# Reviewing a nanobody against SinR

The target is the HTH-type transcriptional regulator SinR from Pseudomonadota.

Target sequence: MKISRMKSLTKKFGHRIKYLRTMRGYSQEQFAEKCGFARTYMSRIETGGANPSLIALEVLATALEVSLSQLLNFEEKDSESKP

Starting nanobody, numbered sequentially along the chain: QVQLVESGGGSVQAGGSLRLSCAASGNISKLALVGWFRQAPGKEREGVAALFVRIGLTYYADSVKGRFTVSLDNAKNTVYLQMNSLKPEDTALYYCAAVNYDDFDLDDLVGKMDYWGQGTQVTVSA

Predicted complex (target, then binder):
């Protein structure tokens, strides 16, 4: 049985990170350096191969100068609509 | 290779303040994280504060939150720990430590540090 649900979420997150990073003109290596992450860990984040901790999310958000809610603002809707 | 040297320890009455310094021999901006740790008599070494050097993000142990502040002076290659409203339970040997790169799981920070200082004693009298 394939468990693809977790891969879908981490892949969407990885695409979000790549988008935000490239919009700011960072190479993957430059951005990993800024965050204090190993290059291989940054690559795994962007390809959806990593499940970052809450602390890693805060590091990413701080480095990109966005809030956590902005960081996590990607296609998948996980909350009910409110007026 | 980075060498870390703490200073600023001493004795103070409860409610007082001290500022610890952690001077680095190398370029401190090349480190990912610098942390302050302490070991009280009969206890394990524990994390007190952490600074993500390149982005300015800070974390504090619950026991010191609101009382301690970590900061960086890049020009002096030095990280500080400002300790206010000191309590007898803050009595410990204080260390600074640092790591170049990590995926940062704060649950095991002690095991992840590459460089350690020798420590500076802080004693808080009732």
């Amino acid at each position: 049985m394939k468990i693809s649900r977790m891969k879908s979420l981490t892949k969407k997150f990885g695409h979000r990170i790549k988008y935000l990073r490239t919009m700011r003109g960072y190479s993957q290596e430059q951005f990993a350096e800024k965050c204090g992450f190993a290059r291989t860990y940054m690559s795994r984040i962007e390809t959806g191969g990593a499940n970052p901790s809450l602390i890693a999310l805060e590091v990413l958000a701080t480095a990109l100068e966005v809030s956590l809610s902005q960081l996590l603002n990607f296609e998948e809707k996980d909350s009910e609509s409110k007026p | 290779q980075v060498q870390l040297v703490e200073s600023g320890g001493g004795s103070v009455q409860a409610g007082g303040s001290l500022r610890l310094s952690c001077a680095a021999s190398g370029n401190i901006s090349k480190l990912a994280l610098v942390g302050w740790f302490r070991q009280a008599p009969g206890k394990e070494r524990e994390g007190v504060a952490a600074l993500f050097v390149r982005i300015g993000l800070t974390y504090y142990a619950d026991s010191v939150k609101g009382r301690f502040t970590v900061s960086l002076d890049n020009a002096k290659n030095t990280v500080y720990l400002q300790m206010n409203s000191l309590k007898p339970e803050d009595t410990a040997l204080y260390y600074c430590a640092a790591v170049n790169y990590d995926d940062f799981d704060l649950d095991d920070l002690v095991g992840k540090m590459d460089y350690w200082g020798q420590g500076t004693q802080v004693t808080v009298s009732a």

All structures and binding effects here are computed rather than measured, so they may be mistaken.

## The CDR loops and the target's I55–A63 helix

The first variant combines A32→Q in CDR1, Y59→W in CDR2 and F104→T in CDR3, and the predicted effect is strongly negative. In the starting design, binder A32 rests against target G36, F104 meets target F37, and Y59 lies on target I55 while hydrogen-bonding to target E58. The variant cannot be placed reliably, and no single substitution can be blamed.

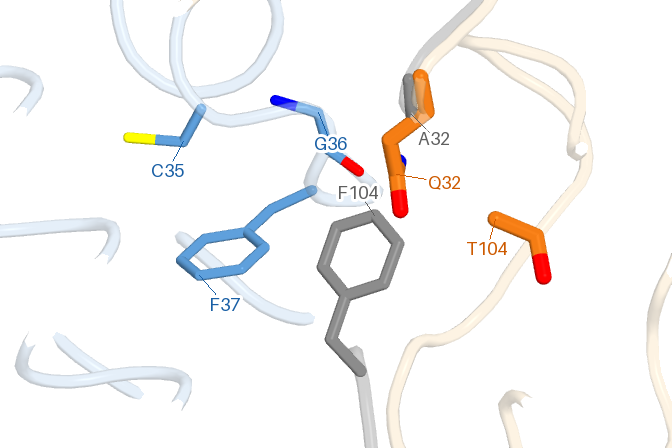
Binder F104→T and A32→Q are overlaid on the earlier pose near target C35, G36 and F37, with old side chains gray, new ones orange and target residues blue. Each close-up shows one of several predicted models, with close polar atoms joined by dashes; the text goes by what most predictions agree on, which may be fewer bonds.

R54→A and L57→F in CDR2, together with Y101→R in CDR3, give a design far inferior by the score. The original residues contact target E33, E58/V59 and G36/F37, respectively. With all of these patches altered and no dependable pose, the cause stays unresolved.

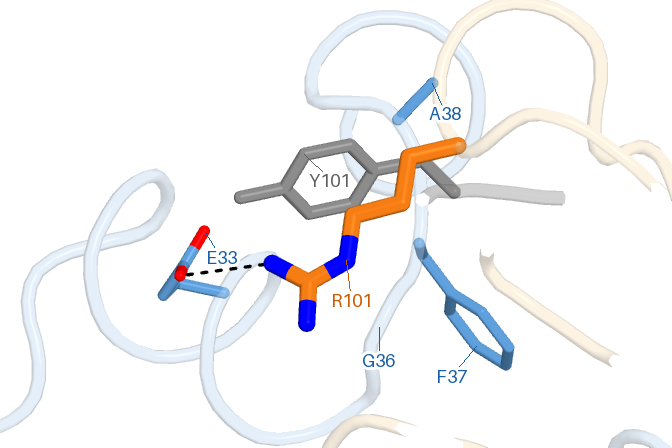
Binder Y101→R is shown with target E33, G36, F37 and A38.

On its own, L57→E has a large negative predicted effect. The leucine sits against E58 and V59 on a target helix, whereas the glutamate variant finds no convincing pose. An acid here probably sacrifices nonpolar contact and repels target E58.

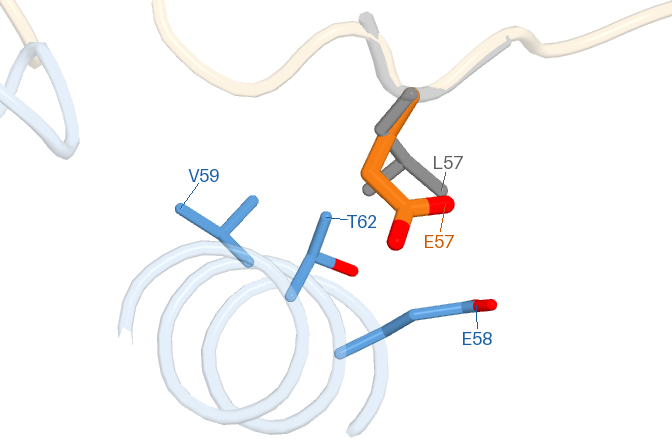
Binder L57→E is overlaid on the earlier pose beside target E58, V59 and T62.

D114→N in CDR3 leaves the score essentially unchanged and is not kept. Neither side chain makes lasting contact with the target.

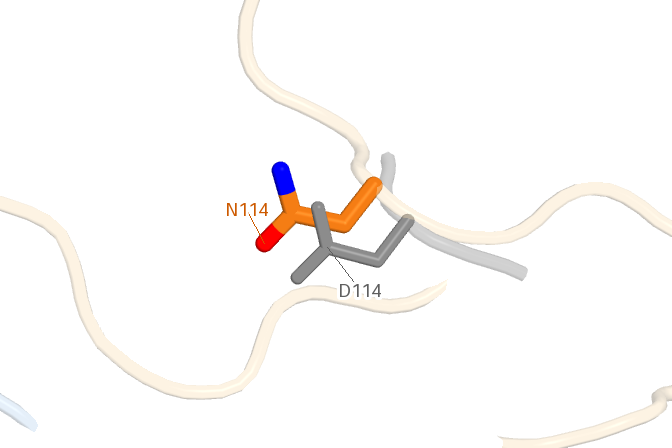
Binder D114→N is shown with no target residue near enough to draw.

With Y59→T, the design is inferior by the score. Its pose is uncertain, but threonine is probably too short to replace the tyrosine's contact with target I55 or its hydrogen bond to target E58. The starting design remains the running best.

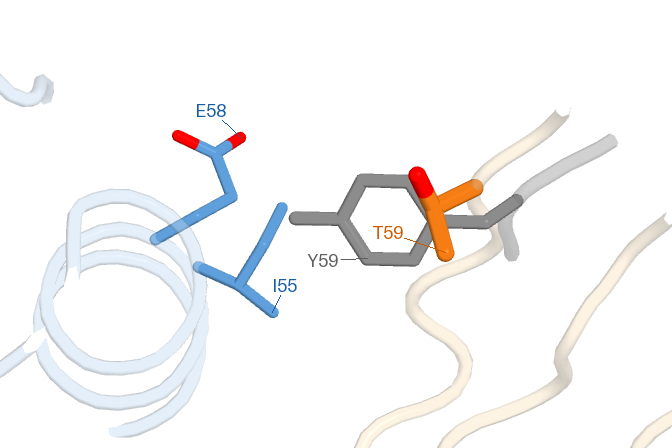
Binder Y59→T appears beside target I55 and E58.

## CDR3 and the target's G36–R44 stretch

D102→I in CDR3 has a large positive predicted effect and becomes the running best. The aspartate makes a main-chain hydrogen bond with target G36. Isoleucine keeps it, also pairs with the backbone of target A38, and lays its side chain against target F37. A nonpolar residue plausibly suits this aromatic neighbor better than a charge does. The gain comes even though binder Y101 and F104 lose contact with target F37, and binder D103 loses its packing against target Y41.

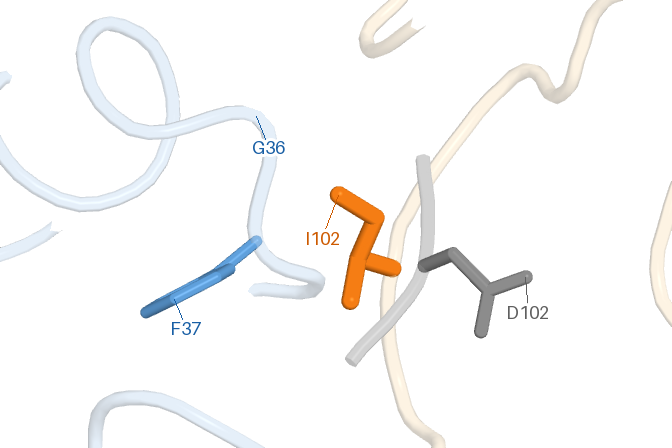
Binder D102→I is shown against target G36 and F37.

Adding F104→E, L109→I and V110→E in CDR3 makes the design superior by the score, and all three are carried forward. None of the replaced residues holds a steady contact, and among the new ones only E104 grazes the target, at Y41 and R44. An acid near that arginine could be favorable, but the contacts do little to explain the gain.

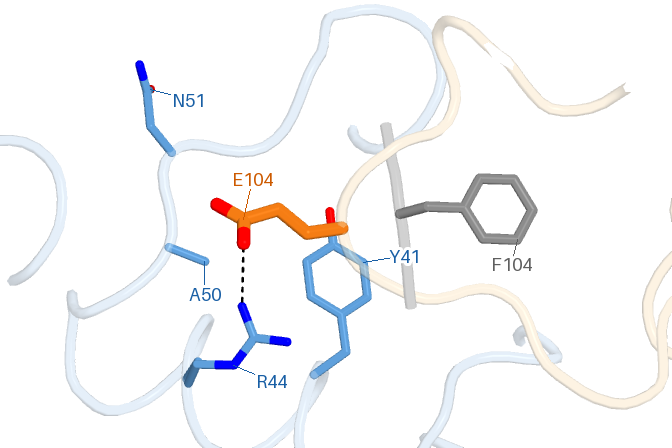
Binder F104→E is drawn with target Y41, R44, A50 and N51.

Y101→R, now tried alone, is neutral by the score and is not adopted. In the running best the tyrosine lies against target F37 and A38, while arginine retains only A38. The ring's contact with target F37 therefore seems dispensable in this background.

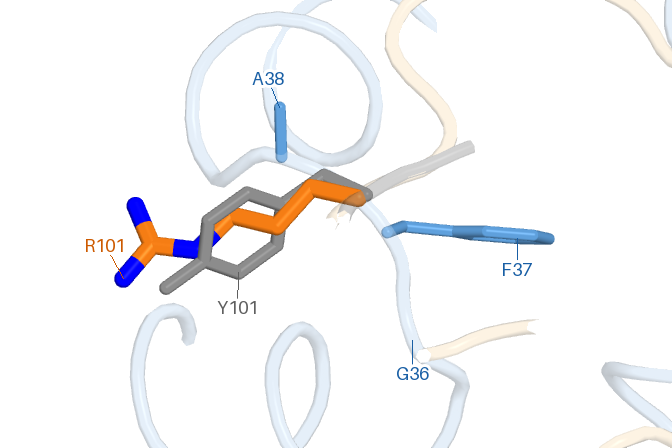
Binder Y101→R appears near target G36, F37 and A38.

For D103→S, the predicted effect is negligible, so the running best stands. Aspartate only brushes target Y41, and serine makes similarly faint contact with target A38, Y41 and R44.

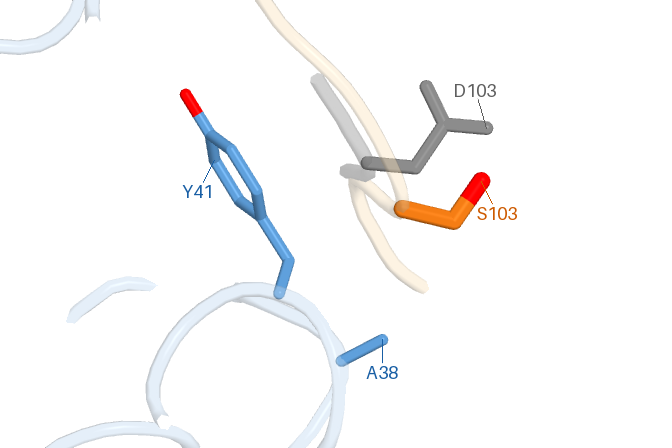
Binder D103→S is shown beside target A38 and Y41.

## The CDR2 and CDR3 contact patches

Tried singly, L57→F is inferior by the score. Phenylalanine covers target E58 and V59 as leucine does, but nearby binder Y59 loses its hydrogen bond to target E58. The larger ring may disturb that arrangement, suggesting that shape matters here as well as hydrophobicity.

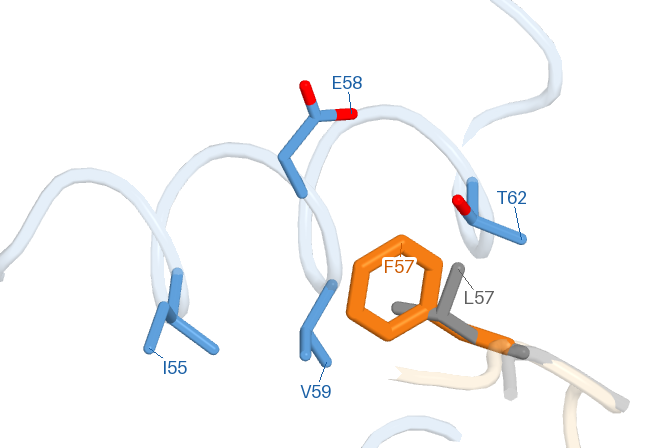
Binder L57→F is drawn with target I55, E58, V59 and T62.

The CDR3 combination of D103→S, K112→E and D114→A has a positive predicted effect and becomes the running best. Where D103 only skimmed target Y41, S103 hydrogen-bonds through its backbone to target R44. Binder positions 112 and 114 have no stable target contact before or after. Elsewhere, binder F52 gains contact with target I55, R54 forms a salt bridge with target E33, and the E104 backbone bonds to target Y41, while binder I55 leaves target K34. Since D103→S alone was neutral, the gain seems to need one or both of its companions, perhaps through a shift in how the loop sits.

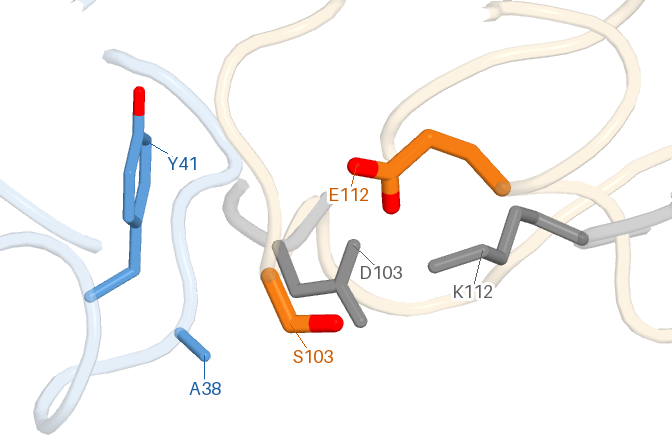
Binder D103→S and K112→E are shown with target A38 and Y41.

The predicted effect of I102→M is negative. Methionine preserves the main-chain bonds to target G36 and A38, and lies against G36 as well as F37. Binder I55 regains target K34, but binder F52 loses target I55, and the hydrogen bonds from binder E104 to target Y41 and from binder D105 to target N51 disappear. Branched isoleucine may position the rest of the loop better than flexible methionine.

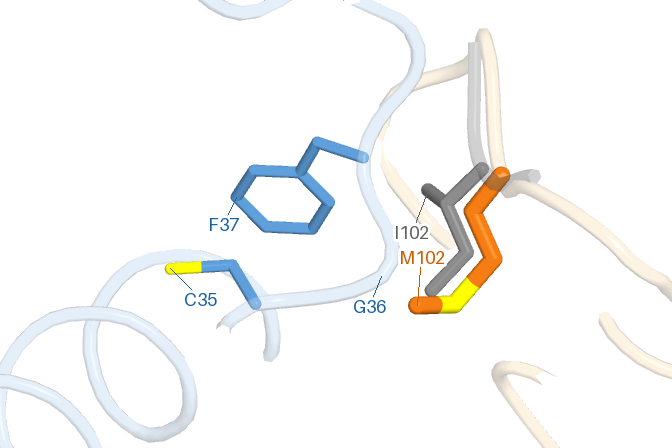
Binder I102→M appears beside target C35, G36 and F37.

Y59→K comes out about level by the score and is not kept. Lysine exchanges the tyrosine's contact with target I55 and hydrogen bond to target E58 for packing and a salt bridge with E58, while binder S103 loses its bond to target R44. Set beside the threonine result, this suggests that reaching target E58 with a complementary group matters more than having a ring.

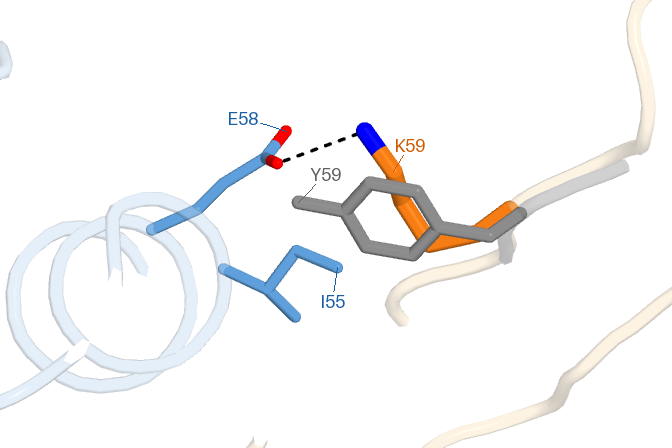
Binder Y59→K is drawn with target I55 and E58.

## The loops facing target Y41 and N51–S53

Together, I102→L, S103→F and E104→F are far inferior by the score. Leucine keeps the isoleucine's contacts with target G36, F37 and A38. F103 leans on target A38 instead of bonding to R44, and F104 merely brushes target Y41, without the backbone bond. Unchanged binder D105 also loses its packing against target Y41 and N51 and its hydrogen bond to N51. The added bulk may displace this polar stretch, though the substitutions cannot be separated.

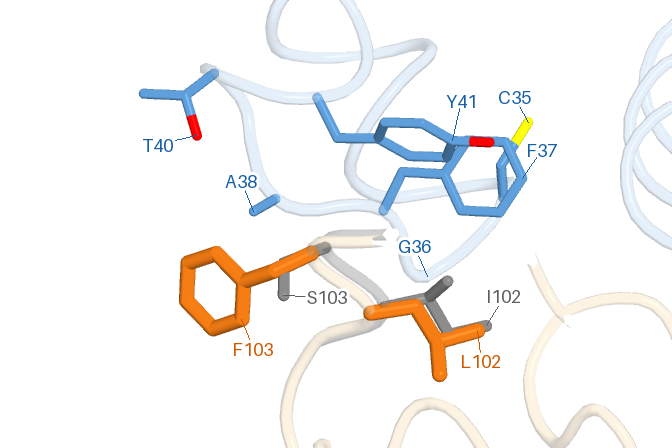
Binder I102→L and S103→F are shown among target C35, G36, F37, A38, T40 and Y41.

F52→Y in CDR2, with Y101→N and E104→I in CDR3, has a strongly negative predicted effect. Y52 keeps target V59 but loses target I55. N101 still meets target F37 and A38 but lacks the tyrosine's hydrogen bond to target E33, and I104 only grazes target Y41 and R44, its backbone bond gone. Binder R54 also loses its salt bridge to target E33, and D105 its hold on target N51. The losses span both loops and cannot be assigned to one substitution.

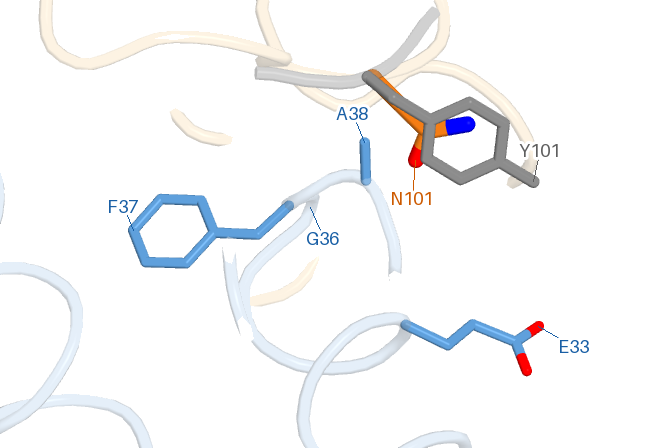
Binder Y101→N appears with target E33, G36, F37 and A38.

A variant carrying A32→P, Y59→D and the CDR3 substitution L106→R is far inferior by the score. Proline still touches target G36, but D59 no longer engages the target and may be repelled by its E58. R106 keeps the backbone bond to target S53 while giving up the leucine's nonpolar contact with target I55 and A56. Binder D105 loses its contact with target P52 and its main-chain pairing with S53, and E104 its bond to target Y41, although binder I55 regains target K34. Weaker contact along the target helix is a plausible cause, but no substitution is isolated.

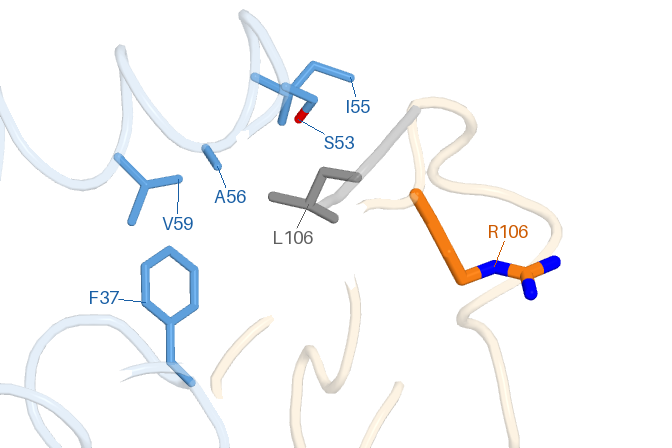
Binder L106→R is drawn with target F37, S53, I55, A56 and V59.

## The whole interface

The overall best design carries D102→I, D103→S, F104→E, L109→I, V110→E, K112→E and D114→A, all in CDR3. It is far superior to the start by the score, and its interface is predicted with confidence.

Final sequence: QVQLVESGGGSVQAGGSLRLSCAASGNISKLALVGWFRQAPGKEREGVAALFVRIGLTYYADSVKGRFTVSLDNAKNTVYLQMNSLKPEDTALYYCAAVNYISEDLDDIEGEMAYWGQGTQVTVSA

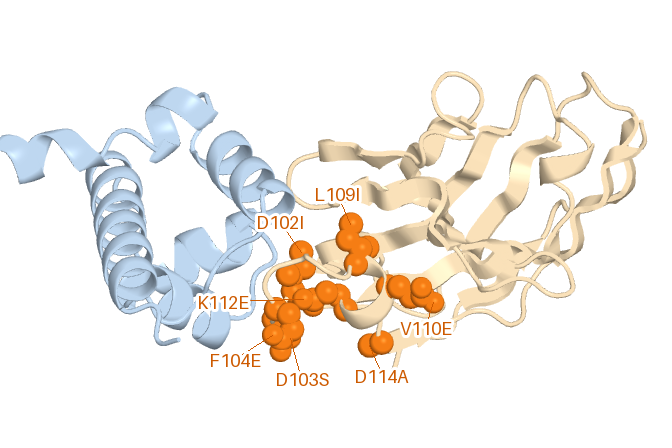
The final complex is shown with the target pale blue, the binder pale orange and the side chains that differ from the start as orange spheres.

The predictions favor, most clearly, isoleucine at binder position 102, with its side chain against target F37 and its backbone paired with target G36 and A38. Aspartate and methionine both do less well. The following binder residues, S103, E104 and D105, form a polar stretch that hydrogen-bonds to target R44, Y41, N51 and S53, largely through backbone atoms. Nearby, binder A32 touches target G36, and R54 and Y101 engage target E33.

Along the target helix bearing I55, A56, V59, T62 and A63, the favored design presents a nonpolar surface made of binder F52, I55, L57, L106 and I109. Of these, only L57 is tested alone, and leucine is preferred there. Binder position 59 appears to need a long side chain that can bond to target E58, either tyrosine or lysine.

The predictions argue against acids facing target E58, an aromatic ring at binder position 57 and short side chains at 59. On the weaker evidence of combined substitutions, they also discourage bulky hydrophobic residues at binder positions 103 and 104, and arginine in place of L106.